A surface crowded with acidic side chains is awkward to bind, because each carboxylate that is covered gives up water and needs a polar partner in return. The site here, on a DUF2849 domain-containing protein from Hyphomicrobiales, mixed such groups with small nonpolar patches across loops, strands and a helical face. The binder was an antibody Fv, with residues numbered sequentially along each chain. All structures and outcomes below were computed rather than measured, so every statement about binding is a prediction.

The target sequence: MKVITANRLLDGEAVWLGANVTWVERLAFAEVYEGKEAVADALTVARQAEADQKIVGAYDMDVTVEDGVIAAKRLRERIRAAGPTTHPQLGKQSGLASA

The starting design: VH: QVQLQQSGADLVRPGASVKLSCTASGFTIAFYAMHWVKQRPEQGLEWIGRILPLSGDTKYAPKFQDKATLTADTSSNTAYLQLSSLTSEDTAVYYCGRNLIRDSWGQGTTLTVSS VL: DIVMTQSQKLMSTSVGDRVSITCKASQIVRSYVAWYQQKPGQSPKPLIYLASIRLTGVPDRFTGSGSGTDFTLTINNVQSDDLADYFCLQLYTETATFGAGTKLELK

Modelled complex:
């Protein structure tokens, strides 16, 4: 199972591709993709969002279910989803870049 | 094989409420947005809203904000659409779907609101 | 809400023809438009996303084009199996909206 992640261009905030082609600030609200075709289509949507200058650095990342919630499989992504970064995007913000 | 099985046709009186179901097989709904769409003859498709079953997060089209309630039960792998204060305007076929870009829809549920 | 307008409600055609179905958004939606096909008695199924990208299994005679507010689904070499209702959908905002549909029928 995978989700698509990127950084919002405006403020560098970590974001994830949600439903209705939206970029959400919380991993819990991300849309999950299974299989190569689903991931490829999702990455194509993400490349369009990069071309539209909404986000930067889009890629797929592995997720699992832990305690009934979506969790990042790799430590790097868990830390990134928890909020602390080297940039002023501390904590998660509401709001949709694609609106 | 991914499938969405919707509840059977229903006939209800004006003013009542109804709860339509959409049961998935071949995948777990816990990790996917579940969407609902209304179709009336000659009026095409209207997006009602979507739910993220694991978190319970919902979004609704403004027209359906006070009409529809989306819920889900991950243990039964079923999404629900509740419609309240039914009128003849609610007579339609209702579809559920997993993804607006790439996935097939359920077979639809016909709801008839009649005195 | 963004209104998606399909000005052609009904189009009559013949097998082998080229037809173009139009869709206009009330606001700029960039390329965030999808197209659905619904055959009689069936559920809607998606054909195209991001205005022009065909899903796997969709014949290449289906071509989507446009950006901004004006979008077109073109069917080259129409087959009898293509007789259906066609809907555009915007996915630019978190509240998706469909067009009213265009019915394609044989002459």

The first candidate combined heavy L100Y with light L91S and E94T, and it came out far behind the start in the prediction. Light L91 had rested against target V21, while light E94 had hydrogen-bonded to N20 through the backbone and lain against T22. Heavy L100 had only grazed target N20. The variant could not be placed reliably on the target. Serine may have given up useful nonpolar contact, or tyrosine may have crowded the loop, but no single edit could be blamed.

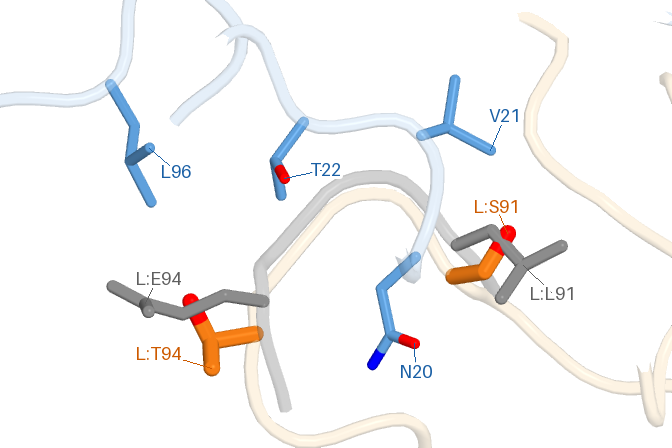
Light E94T and L91S laid onto the earlier pose near target N20, V21 and T22, with old side chains gray, new ones orange and target residues blue. These views use one predicted model apiece and draw its polar contacts as dashes; the discussion ignores those that don't recur across predictions.

Light Y32E gave a far poorer predicted binder. The tyrosine in CDR-L1 had covered target V21, Q48 and D52 and hydrogen-bonded to D52. With glutamate, no dependable pose emerged. The likely cause was the loss of the ring together with the arrival of a negative charge beside an aspartate.

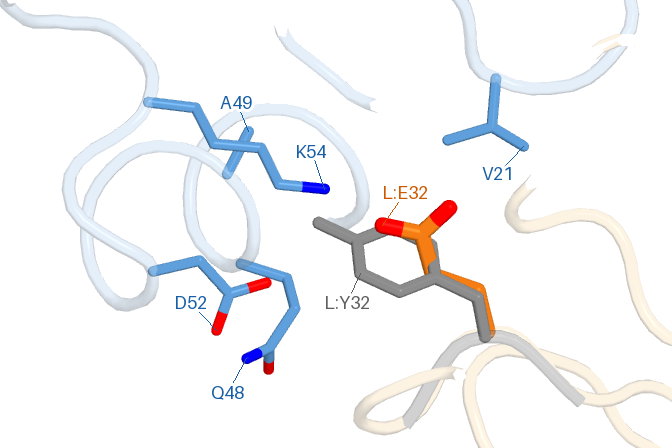
Light Y32E laid onto the earlier pose, with target V21, Q48 and D52.

With light Y49R, predicted affinity was much lower. This framework tyrosine had hydrogen-bonded to target D41 and lain along the helix at D41, T44 and V45. Arginine might seem a natural partner for aspartate, yet the model found no convincing complex. A flexible, charged chain presumably could not replace a flat ring over threonine and valine.

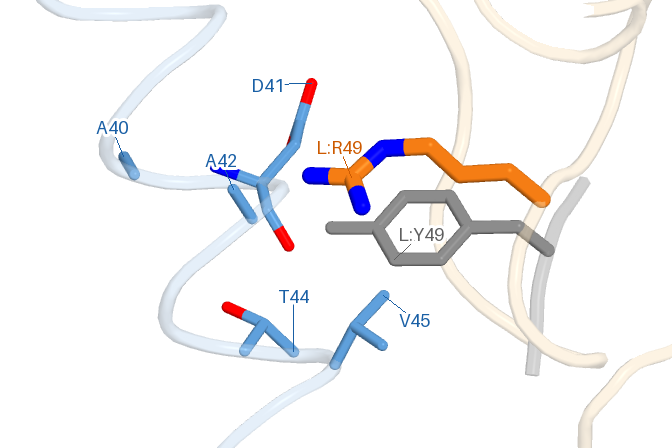
Light Y49R laid onto the earlier pose, with target D41, T44 and V45.

Light Y92L left the prediction about level, and the start remained the running best. Tyrosine and leucine alike only brushed target K54, so this CDR-L3 side chain seemed to contribute little.

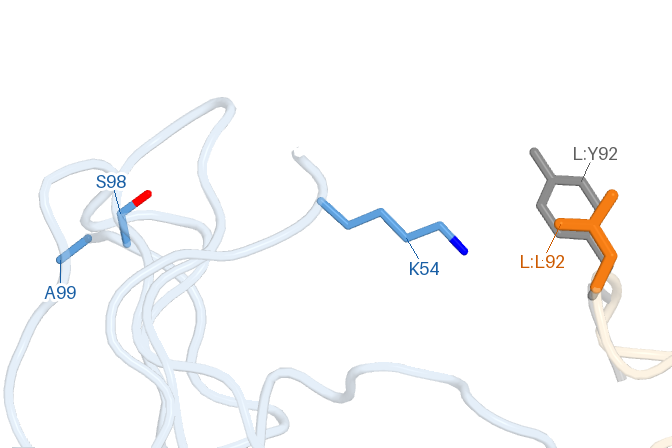
Light Y92L near target K54, S98 and A99.

Heavy Y32E, N99Q and R102V together fell far behind in the prediction. Heavy Y32 had hydrogen-bonded to target E34, heavy N99 had done the same with E31, and heavy R102 had formed salt bridges with E37 and D41. The new arrangement was too uncertain to read. Adding an acid and removing a base probably suited this acidic surface badly, though the edits were not separated.

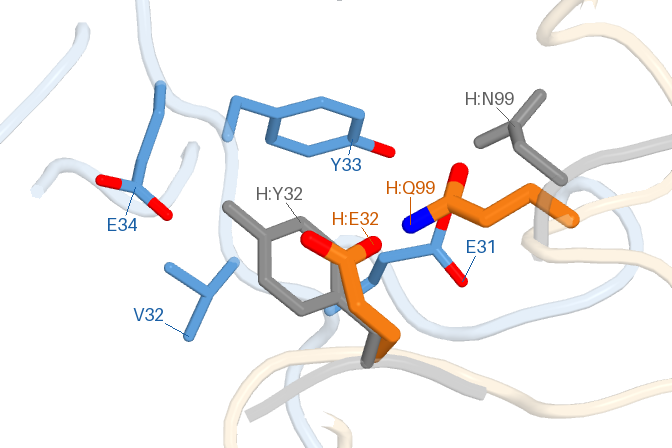
Heavy Y32E and N99Q laid onto the earlier pose, beside target E31 through E34.

Heavy R102L, made alone, was a much poorer predicted binder. Besides pairing with target E37 and D41, this CDR-H3 arginine had leaned on A38. Leucine offered nothing to either carboxylate, and the variant had no trustworthy pose. That pointed to a need for the arginine's charge or reach, which valine had also lacked.

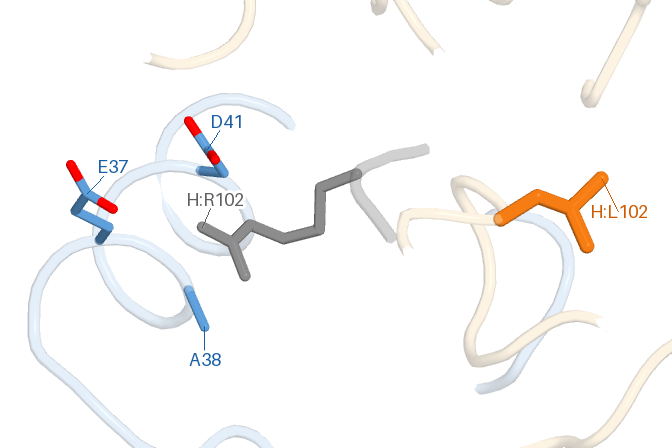
Heavy R102L laid onto the earlier pose, with target E37, A38 and D41.

Heavy F31Y came out ahead in the prediction and became the running best. The phenylalanine in CDR-H1 had sat against a nonpolar patch of target M1, V32, V65 and I70. Tyrosine kept M1, V32 and V65, lost I70 and showed no new hydrogen bond, so the contacts did not explain the gain.

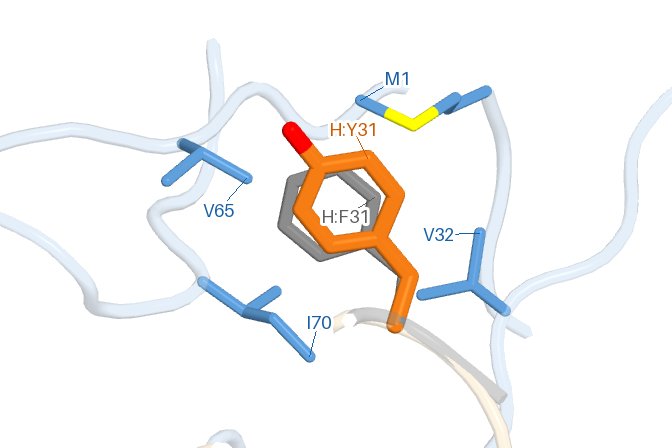
Heavy F31Y among target M1, V32, V65 and I70.

The next candidate added heavy Y32Q, A33G and L52M, and its predicted affinity was higher, so all three were carried forward. Heavy Q32 gave up the tyrosine's hydrogen bond to target E34, but lay against E31 and Y33 and bonded to the backbone of V32. Heavy G33 made a backbone hydrogen bond to target E31, which alanine had scarcely reached. Heavy M52 contacted target A19 and E31, whereas leucine had met F29.

Nearby, heavy Y31 gained a backbone-to-backbone hydrogen bond with target V32 and contact with E34, and heavy R50 reached target A19. In exchange, heavy R102 lost its hold on target A38 and its salt bridge to D41, and light Y49 lost target T44. A closer fit of CDR-H1 along the target loop plausibly outweighed those losses, but the credit belonged to the edits as a group.

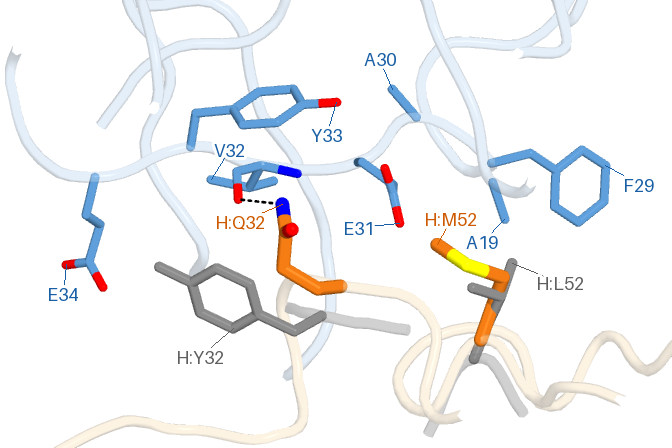
Heavy Y32Q and L52M with target A19 and the loop from F29 to E34.

Predicted affinity was lower with light I53K. The isoleucine in CDR-L2 had hardly reached target T44, whereas lysine settled against it and light Y49 regained it too. The added contact did not account for the decline. Perhaps lysine paid to shed water without finding an acidic partner.

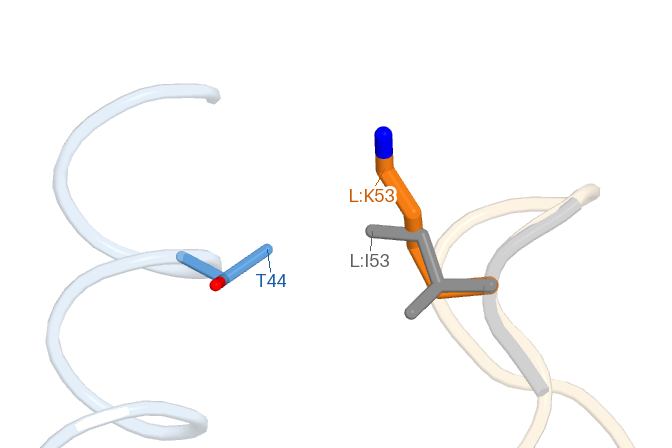
Light I53K beside target T44.

Heavy D103G produced a better predicted binder, which took over as the running best. Neither aspartate nor glycine had any lasting contact with the target. The neighboring heavy R102, however, now nestled against target E37, A38 and D41, while heavy M52 lost target A19. Removing a negative charge near an acidic helix, or loosening the CDR-H3 backbone, may have let the arginine seat better.

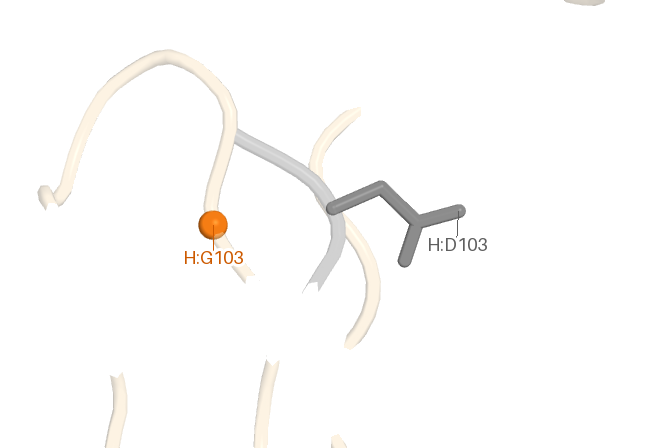
Heavy D103G, with no target residue close enough to be drawn.

Heavy Y31R finished behind the running best in the prediction. Arginine kept the contacts with target M1, V32 and E34 and the backbone bond to V32, and it added a salt bridge to E34. It let go of target V65, which heavy L54 picked up, and heavy Q32 lost target Y33. The new ion pair apparently did not repay the cost of putting a charge against a largely nonpolar patch.

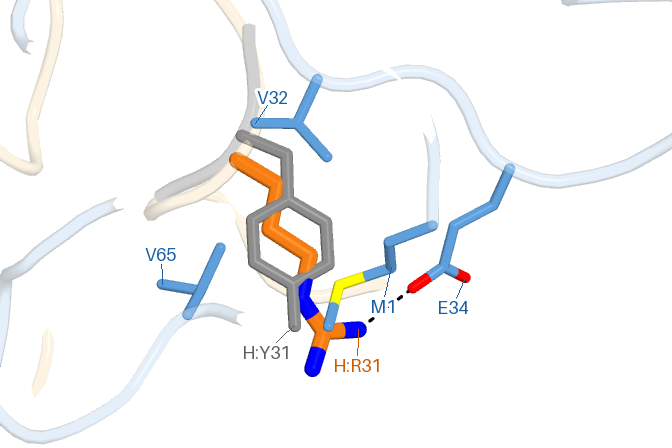
Heavy Y31R with target M1, V32, E34 and V65.

For heavy Y31L, predicted affinity was essentially unchanged, and tyrosine was retained. Leucine held target M1, V32 and E34 and the backbone bond, but not V65. Heavy Q32 again lost target Y33, and heavy M52 lost target E31. Since leucine tolerated losses much like arginine's, charge seemed the likelier fault in that earlier candidate. By this stage, neither a ring nor a hydroxyl appeared essential here.

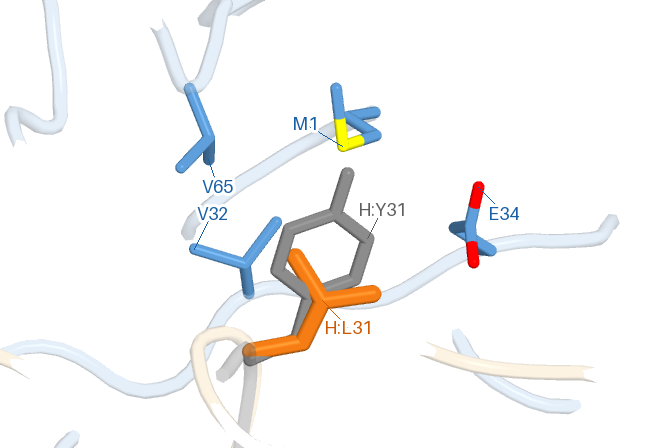
Heavy Y31L with target M1, V32, E34 and V65.

Combining heavy Q32Y and M52N with light I53F lowered predicted affinity sharply. The restored heavy Y32 recovered its hydrogen bond to target E34 and still touched E31, but forfeited Y33 and the bond to the V32 backbone. Heavy N52 left target E31 and only skimmed A28 and F29. Heavy Y31, R50 and R102 lost contact with target E34, A19 and E37, respectively. Light F53 did meet target T44, and light T56 gained a hydrogen bond to target E37. The heavy chain's loosened grip was a plausible cause, although a share for the light edit could not be excluded.

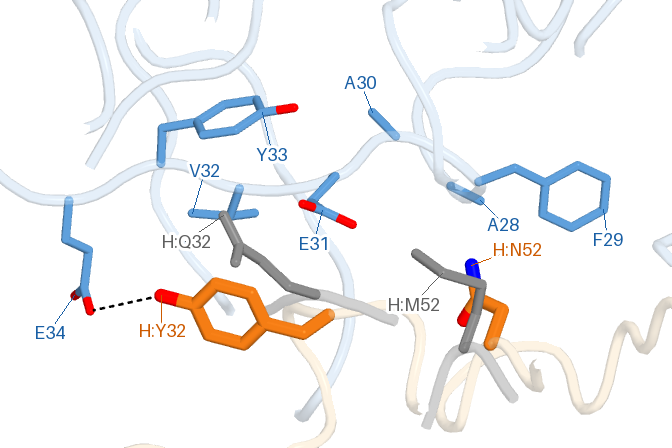
Heavy Q32Y and M52N along target A28 through E34.

Heavy D57Q and N99R, together with light R30P, made a poorer predicted binder. Heavy Q57 touched target F29 as the aspartate had. Heavy R99 replaced a hydrogen bond to target E31 with a salt bridge, and it took up the contacts with target Y33 and the V32 backbone that heavy Q32 now lost. Light P30 surrendered the arginine's salt bridge and backbone hydrogen bond to target D52, keeping only a faint touch. Smaller shifts involved heavy L54 and light T56. The new arginine may largely have displaced existing interactions while the proline removed others, but neither was tested alone.

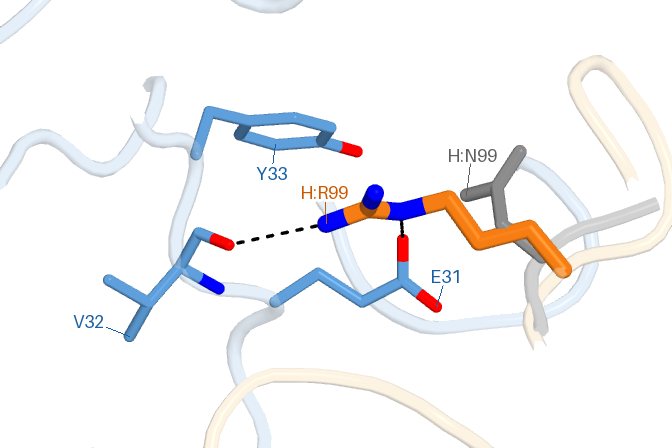
Heavy N99R with target E31, V32 and Y33.

Heavy G33A came out roughly even in the prediction, and glycine stayed. Alanine made the same backbone hydrogen bond to target E31. That bond therefore did not require glycine, which suggested that the earlier three-edit gain owed more to heavy Q32, M52 or both.

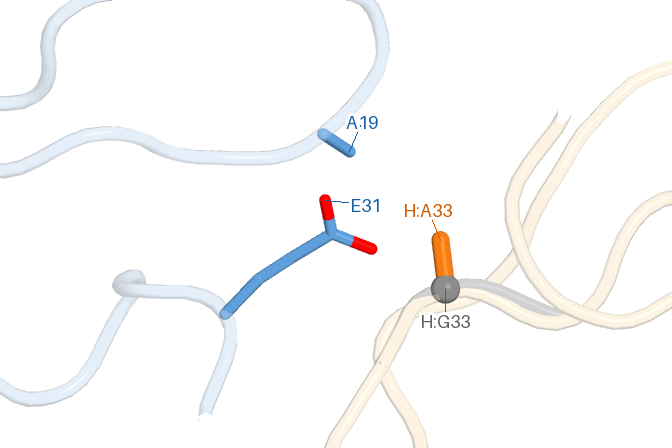
Heavy G33A near target A19 and E31.

Light L91F came out behind in the prediction. Phenylalanine rested on target V21 just as leucine had, and heavy M52 regained target A19. These contacts offered no explanation, though the larger ring may have fitted the space less comfortably.

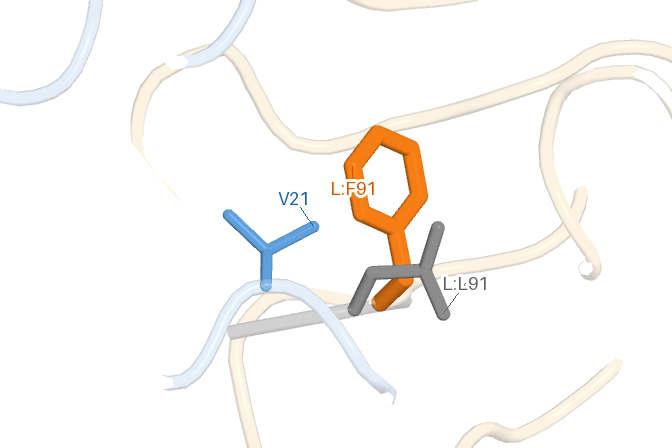
Light L91F against target V21.

The best design overall carried heavy F31Y, Y32Q, A33G, L52M and D103G, with the light chain unchanged. It was a far better predicted binder than the start, and its interface was modelled with confidence.

Its sequence: VH: QVQLQQSGADLVRPGASVKLSCTASGFTIAYQGMHWVKQRPEQGLEWIGRIMPLSGDTKYAPKFQDKATLTADTSSNTAYLQLSSLTSEDTAVYYCGRNLIRGSWGQGTTLTVSS VL: DIVMTQSQKLMSTSVGDRVSITCKASQIVRSYVAWYQQKPGQSPKPLIYLASIRLTGVPDRFTGSGSGTDFTLTINNVQSDDLADYFCLQLYTETATFGAGTKLELK

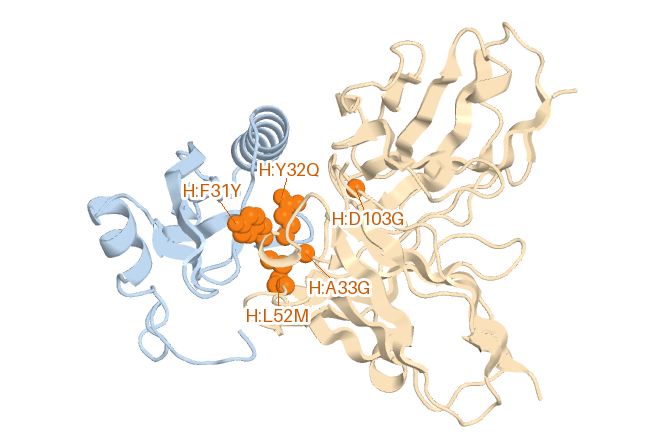
The whole final complex, with the target pale blue, the binder pale orange and side chains that differ from the start shown as orange spheres.

On the heavy chain, the predictions favored an uncharged, substantial side chain at position 31, tyrosine or leucine, over target M1 and V32. They favored Q32 and M52 as a pair against the target loop around E31, with glycine or alanine at 33 bonding through the backbone. Arginine at heavy 102 was the preferred partner for the acidic helix at target E37 and D41, and it did better beside glycine than beside aspartate at 103.

On the light chain, the predictions favored tyrosines at 32 and 49, each combining a broad ring with a hydrogen bond to a target aspartate, D52 and D41 respectively. Leucine at light 91 suited target V21, and light 92 accepted either residue tried. Light R30 against target D52 looked worth keeping, on weaker evidence. The changes to avoid were a charge in place of tyrosine at heavy 31 or light 32 and 49, a nonpolar replacement for heavy R102, lysine at light 53 and extra bulk at light 91. Acidic as this site was, a new salt bridge was no guarantee of higher predicted affinity.